The target is a putative YkoF-type thiamin/hydroxymethyl pyrimidine-binding protein from Actinomycetota, possibly a single domain of it, and the binder is a 91-residue minibinder.

Target sequence: MIAIQVSLYPVGQVDFIKPLNAFWEVLKEKNINHKITPLSTITWDKDEDRLYNTIFEAYRKAREAGPAVMVTTVTTGDKDHIGELLNFL

Starting design: SKKKEAKKVIKELKVLLKPYKKSMREFAKRMKENNGGGDDEENLMAVFVGPLYQPPFIFPPEVKKLVLKLRKFLSQGNVSKKDAFKEIMLN

Predicted starting complex, target first:
Amino acid sequence: MIAIQVSLYPVGQVDFIKPLNAFWEVLKEKNINHKITPLSTITWDKDEDRLYNTIFEAYRKAREAGPAVMVTTVTTGDKDHIGELLNFL
Amino acid sequence: SKKKEAKKVIKELKVLLKPYKKSMREFAKRMKENNGGGDDEENLMAVFVGPLYQPPFIFPPEVKKLVLKLRKFLSQGNVSKKDAFKEIMLN
Repeated sequence: MIAIQVSLYPVGQVDFIKPLNAFWEVLKEKNINHKITPLSTITWDKDEDRLYNTIFEAYRKAREAGPAVMVTTVTTGDKDHIGELLNFL
Repeated sequence: SKKKEAKKVIKELKVLLKPYKKSMREFAKRMKENNGGGDDEENLMAVFVGPLYQPPFIFPPEVKKLVLKLRKFLSQGNVSKKDAFKEIMLN
């Protein structure tokens, strides 16, 4: 299992929710496990390639709504390790 | 006083953040929907506090400058996060 913390920063946009919604909708469409925090979206999946590919697709969709910076933190983890990360945030 | 300076920063931020409030409220709503609940005001407060501390690309430079000043007053105890949130987001 792999977890990716995604911090997505829409650039200079009053309607900054638009690129964020585009990002989250891709995660939802692909049934990727995720938790939305005020600072980041925590994602996890058993299939490493599926998670990476979905994150990049989600970012590409977010950029259609406007410029955005994406910072990712990738960690190996089981469900307990991911739970600790989610509680810390 | 530093308390008066903090209140001035909060009033200026209230004006500059007004156009962003709709997105912040929608963010809090999406967070609540995704995470399976929570108190509406607590979720909105979290969405307000977060950008105070992470390097934001969301805000233009004049807003970022005031955010950095507010962070300093918060760290020094001249104003609370709760009071800033109430004045900016709930008034």

All structures here are models, and each effect on binding comes from a calculation rather than an experiment.

The binder's first helix runs along a target helix. Binder Tyr20, Ser23 and Met24 gather around target Phe16, with Ser23 hydrogen bonding to the nearby backbone. Binder Phe27 lies between that target helix (Ile17, Leu20, Trp24) and target residues Ile36 to Pro38, where binder Met31, Asn34 and Asn35 also settle. The second helix touches target Pro38 through Ala46, and a binder loop carrying Phe57 and Ile58 reaches target Tyr9, Gly12, Phe16 and Val69.

## Mutant 1: P51F

P51F is predicted to strengthen binding greatly. Pro51, in the binder's second helix, has no stable contact with the target, whereas Phe51 packs against target Phe16. The gain probably comes from covering more of that aromatic ring, and removing a proline may also help the helix. This mutant becomes the running best.

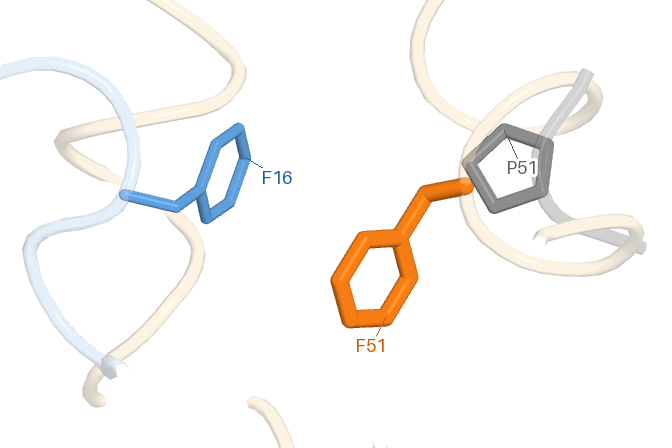
P51F beside target Phe16, with the old side chain in gray, the new one in orange and target residues in blue. These views use one predicted model apiece and draw its polar contacts as dashes; the discussion ignores those that don't recur across predictions.

## Mutant 2: I58L

Predicted affinity falls sharply with I58L. In the binder loop, Ile58 touches target Tyr9 and forms a backbone hydrogen bond with target Gly12. Leu58 keeps Tyr9 and adds target Val11, but the bond disappears, and binder Phe57 leaves both Tyr9 and Val11. Isoleucine branches at its beta carbon, which suits an extended backbone, so leucine may hold the loop less well. The replacement is dropped.

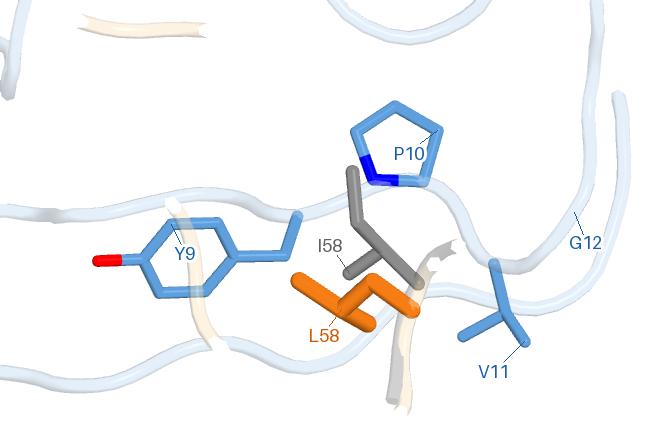
I58L with target Tyr9, Pro10, Val11 and Gly12.

## Mutant 3: S23E/R30E

S23E/R30E is strongly disfavored by the calculation. In the first helix, Ser23 hydrogen bonds to target Asp15 and to the backbone of target Val14, Phe16 and Ile17. Glu23 retains only the Ile17 bond and brings a negative charge near Asp15. Glu30 exchanges the arginine's bonds to target Asn21 and Glu25 for a salt bridge with target Lys28. Either replacement could be responsible, and neither is kept.

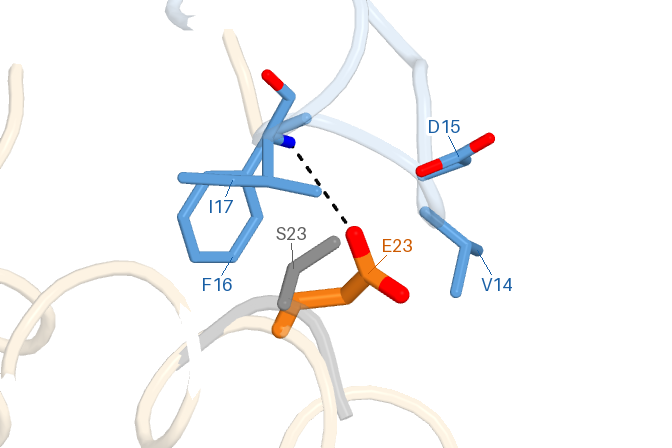
S23E with target Val14, Asp15, Phe16 and Ile17.

## Mutant 4: M31V

With M31V, predicted binding is essentially unchanged. The shorter first-helix side chain still meets target Thr37 and Pro38 but gives up Ile36, while binder Asn34 shifts its backbone hydrogen bond from target His34 to Ile36. Methionine's length appears dispensable. The running best remains P51F.

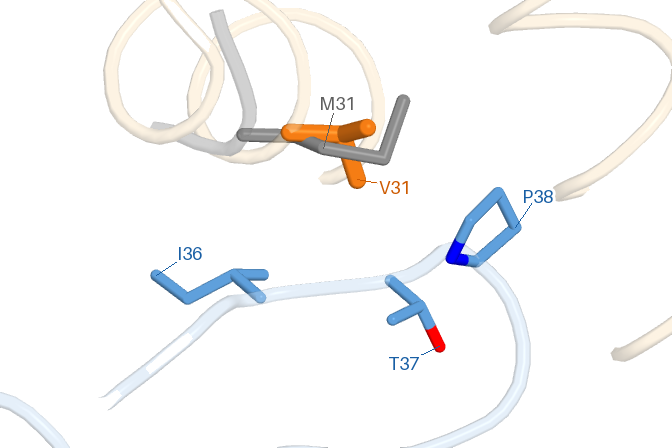
M31V with target Ile36, Thr37 and Pro38.

## Mutant 5: P55L/I58L

P55L/I58L is predicted to weaken binding greatly. Pro55 in the binder loop rests on target Tyr9, but Leu55 finds no lasting partner, and binder Gln54 and Phe57 also leave Tyr9. Leu58 preserves the bond to target Gly12 this time, so that bond is not enough. Because I58L alone carries a large penalty, the share due to Leu55 is unknown. Both are discarded.

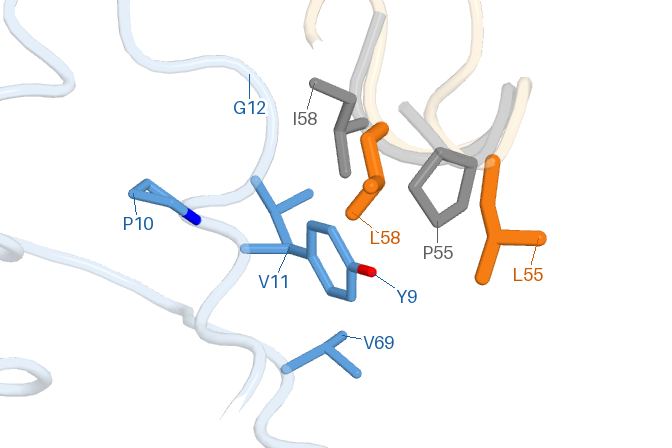
P55L/I58L with target Tyr9, Pro10, Val11, Gly12 and Val69.

## Mutant 6: S23N/G50A

Predicted affinity decreases with S23N/G50A. Of the serine's hydrogen bonds, Asn23 keeps only the one to target Val14. In the second helix, Ala50 turns a glancing contact with target Pro38 and Leu39 into real packing. The lost bonds plausibly outweigh this, though the two effects are not separated. The pair is set aside.

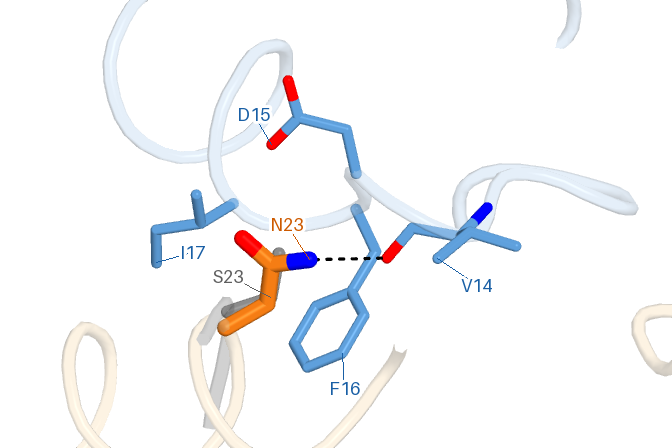
S23N with target Val14, Asp15, Phe16 and Ile17.

## Mutant 7: R30D

R30D is disfavored by the calculation. Binder Asp30 still touches target Trp24, but the hydrogen bond to target Asn21 and the salt bridge to target Glu25 are gone. A short acid near Glu25 may be a poor match, even though the arginine's like-charge encounter with target Lys28 is removed. Arg30 stays.

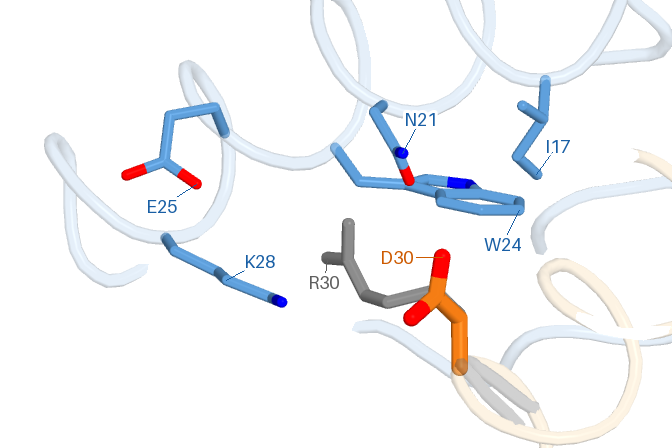
R30D with target Ile17, Asn21, Trp24, Glu25 and Lys28.

## Mutant 8: E26A/F57M

E26A/F57M leaves predicted affinity about level. Ala26 in the first helix touches target Ile17 as the glutamate does. In the loop, Met57 keeps target Val69 but loses Tyr9 and Val11, suggesting that the Phe57 ring contributes less than its contacts imply. Neither replacement is carried forward.

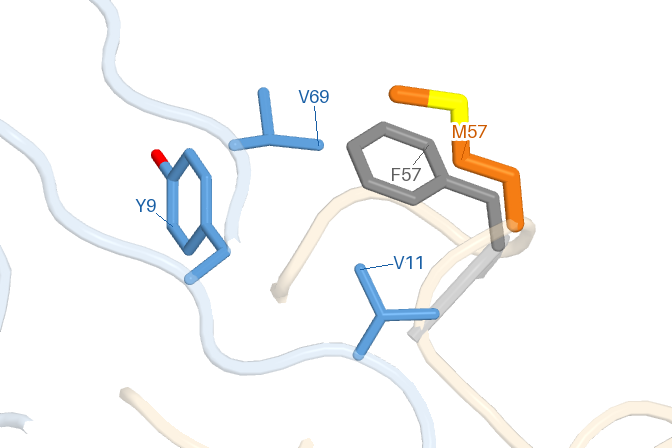
F57M with target Tyr9, Val11 and Val69.

## Mutant 9: S23A/N34V

Predicted binding is reduced by S23A/N34V. Both replacements remove polar groups from the first helix. Ala23 still packs on target Phe16 and Ile17, and Val34 on target His34 and Ile36, but neither makes a hydrogen bond. Packing seems a poor substitute at one or both sites, and the running best stands.

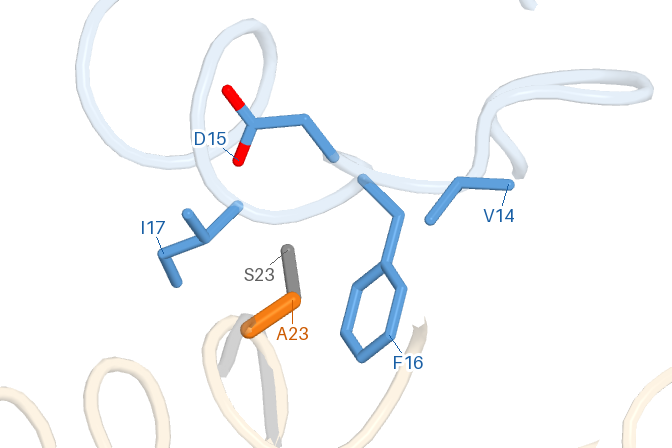
S23A with target Val14, Asp15, Phe16 and Ile17.

## Mutant 10: S23N/I58S

S23N/I58S makes predicted affinity fall steeply. Binder Asn23 again bonds only to target Val14. Binder Ser58 bonds to the backbone of target Gln13, giving up Tyr9 and Gly12. The drop exceeds that of S23N/G50A, hinting that position 58 needs a nonpolar side chain. Neither replacement is retained.

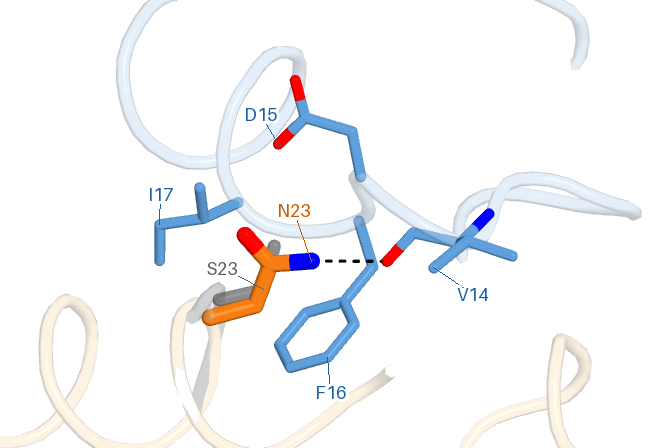
S23N with target Val14, Asp15, Phe16 and Ile17.

## Mutant 11: M31V/F57E

Predicted affinity rises with M31V/F57E. Binder Val31 sits on target Thr37 and Pro38 as in mutant 4, where it is neutral alone, so the difference points to F57E, at least alongside valine. Yet binder Glu57 abandons the ring's packing on target Tyr9, Val11 and Val69 and makes no persistent contact. The contacts do not explain the gain. Both replacements join P51F in the running best.

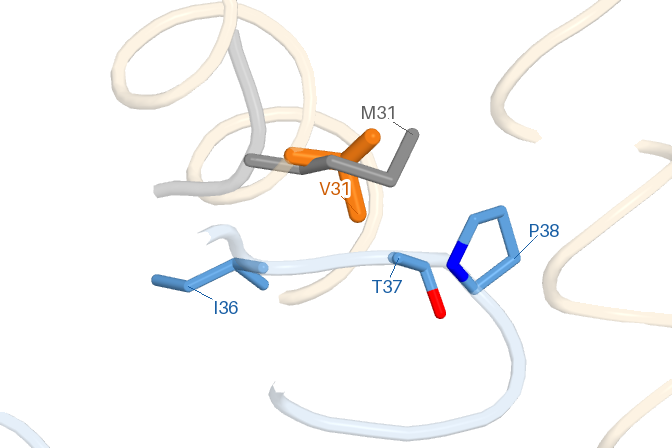
M31V with target Ile36, Thr37 and Pro38.

## Mutant 12: F27I/V31I

F27I/V31I is predicted to weaken binding. Binder Phe27 spans target Ile17, Leu20, Trp24 and Pro38, while Ile27 reaches only Phe16 and Leu20. Binder Ile31 adds target Ile36 to the valine's contacts. Withdrawal from Trp24 and Pro38 is a plausible cause, though the pair is tested together. Both are dropped.

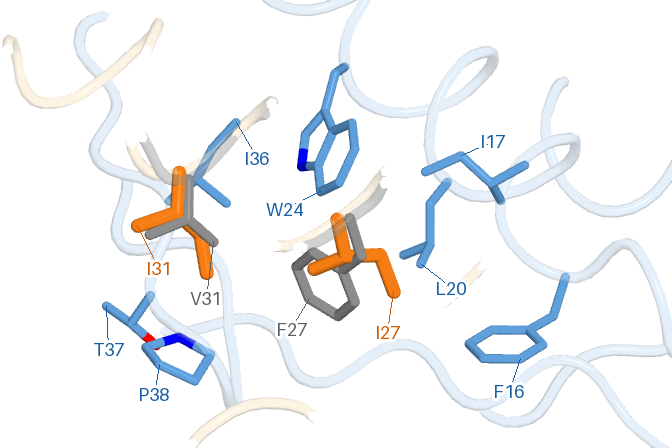
F27I/V31I with target Phe16, Ile17, Leu20, Trp24, Ile36, Thr37 and Pro38.

## Mutant 13: Q54W/I58V

Q54W/I58V is favored by the calculation. In the binder loop, Gln54 touches only target Tyr9, whereas Trp54 extends across Tyr9, Pro10 and Phe16. Val58, beta-branched like isoleucine, preserves the packing on target Val11 and the bond to Gly12. The broad indole ring is the likelier source of the gain, but neither replacement is isolated. Both enter the running best.

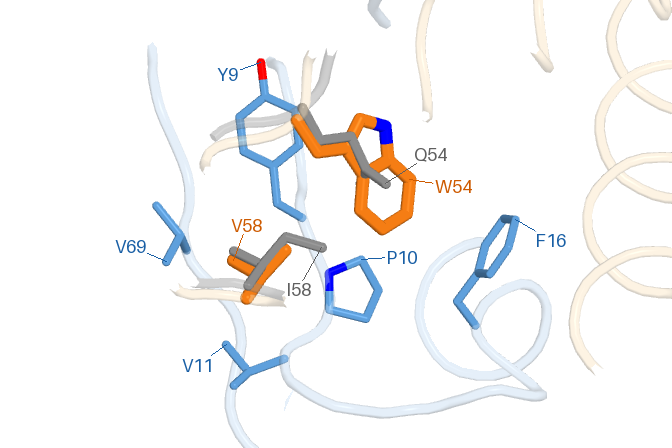
Q54W/I58V with target Tyr9, Pro10, Val11, Phe16 and Val69.

## Mutant 14: E26L/R30Q

Predicted binding is about the same with E26L/R30Q. Binder Leu26 takes over the contact with target Ile17. Binder Gln30 stays on target Trp24 but loses the bond to Asn21. That bond therefore looks optional, and the R30D penalty may reflect aspartate's charge or short reach. The running best is unchanged.

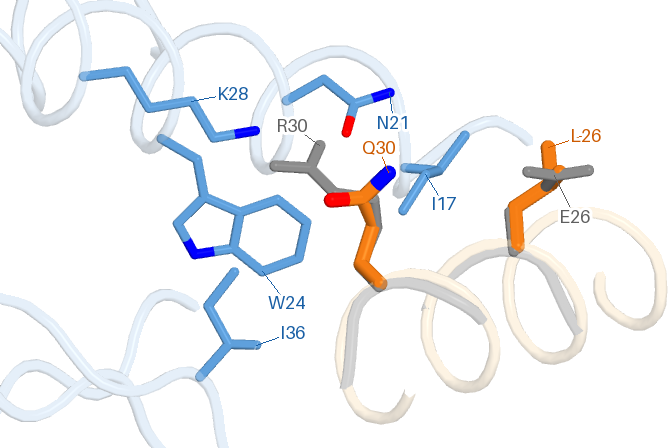
E26L/R30Q with target Ile17, Asn21, Trp24, Lys28 and Ile36.

## Mutant 15: E26Q

E26Q has no clear effect on predicted affinity. Binder Gln26 lies against target Ile17, just as glutamate, alanine and leucine do, so charge seems unimportant here. Glu26 is kept.

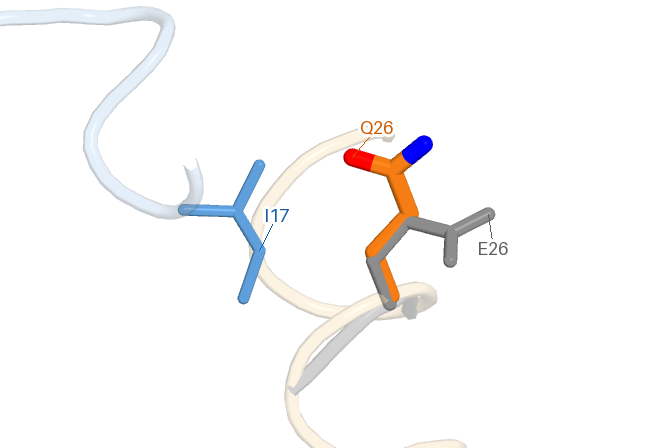
E26Q beside target Ile17.

## Mutant 16: Y20F/V31W

Predicted affinity decreases markedly with Y20F/V31W. Binder Phe20 keeps the tyrosine's contacts with target Val14 and Phe16. Binder Trp31 gains a hydrogen bond to the backbone of target Ile36 but loses Thr37, and binder Val47 comes off target Pro38. The indole may be too bulky for this site, although a role for the missing hydroxyl cannot be excluded. The pair is discarded.

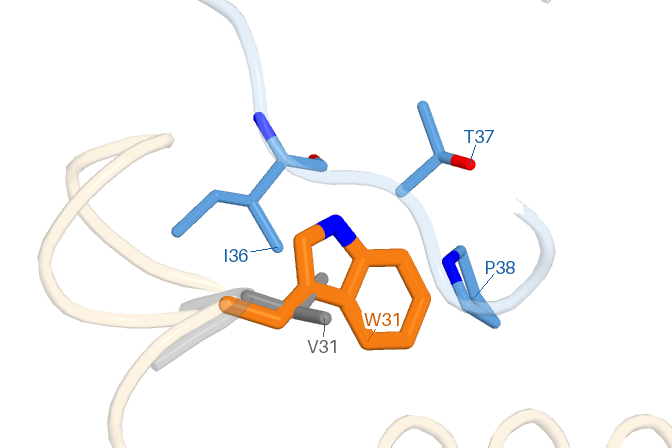
V31W with target Ile36, Thr37 and Pro38.

## Mutant 17: F27L

F27L leaves predicted binding much as it was. Binder Leu27 loses target Leu20 and Pro38 but holds Trp24, which Ile27 does not. Reaching Trp24 may thus matter more than having a ring. Phe27 remains.

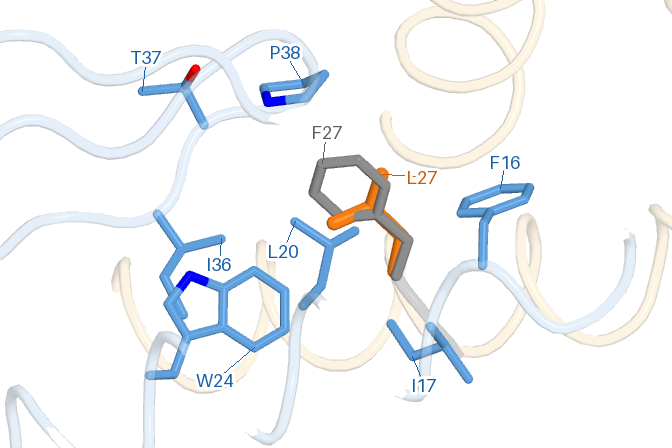
F27L with target Phe16, Ile17, Leu20, Trp24, Ile36, Thr37 and Pro38.

## Mutant 18: V31I/A46N

The calculation is roughly indifferent to V31I/A46N. Binder Ile31 covers target Ile36, Thr37 and Pro38 as valine does, and Asn46 in the second helix keeps Pro38, while binder Asn35 and Val47 lose their contacts. This tolerance of Ile31 suggests that F27I drives the loss in mutant 12. Neither replacement is adopted.

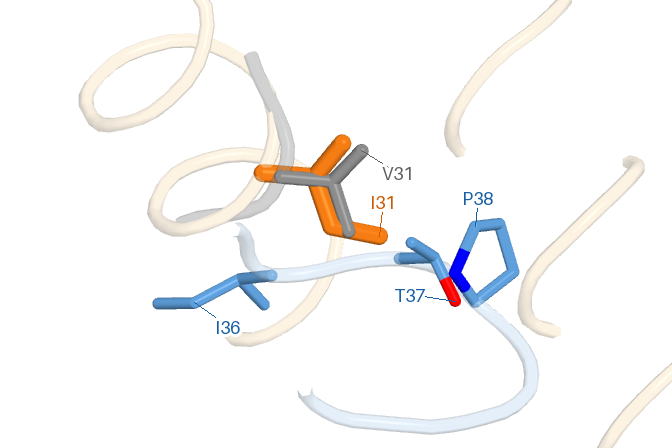
V31I with target Ile36, Thr37 and Pro38.

## The final design

The overall best is mutant 13, carrying M31V/P51F/Q54W/F57E/I58V. Its predicted binding is greatly improved over the start, and its interface is modelled with confidence.

Final sequence: SKKKEAKKVIKELKVLLKPYKKSMREFAKRVKENNGGGDDEENLMAVFVGFLYWPPEVFPPEVKKLVLKLRKFLSQGNVSKKDAFKEIMLN

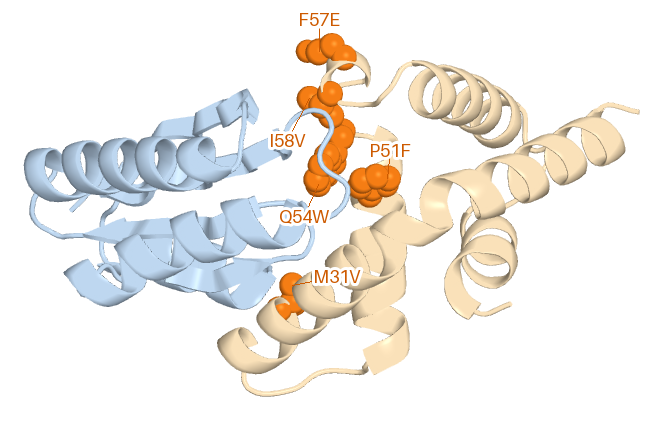
The final complex, with the target in pale blue, the binder in pale orange and side chains that differ from the start as orange spheres.

## What this target wants

The predictions favor surrounding target Phe16 with large nonpolar side chains. Binder Phe51 gives the clearest single gain, and Trp54 probably adds to it, alongside Tyr20 and Met24. They also favor the small hydroxyl of binder Ser23 against the backbone from target Val14 to Ile17. Every mutant replacing it has reduced predicted binding, though each carries a second replacement.

Binder position 58 does best with isoleucine or valine and a backbone bond to target Gly12. Position 27 suits phenylalanine or leucine reaching target Trp24, and position 31 a moderate aliphatic side chain over target Thr37 and Pro38, with binder Asn34 and Asn35 bonding to the adjacent backbone. Position 26 is permissive, and position 57 needs no aromatic ring.

The calculations argue most directly against leucine at binder position 58 and aspartate at 30. On the evidence of paired replacements, they also discourage serine at 58, isoleucine at 27, tryptophan at 31 and an acid at 23 beside target Asp15.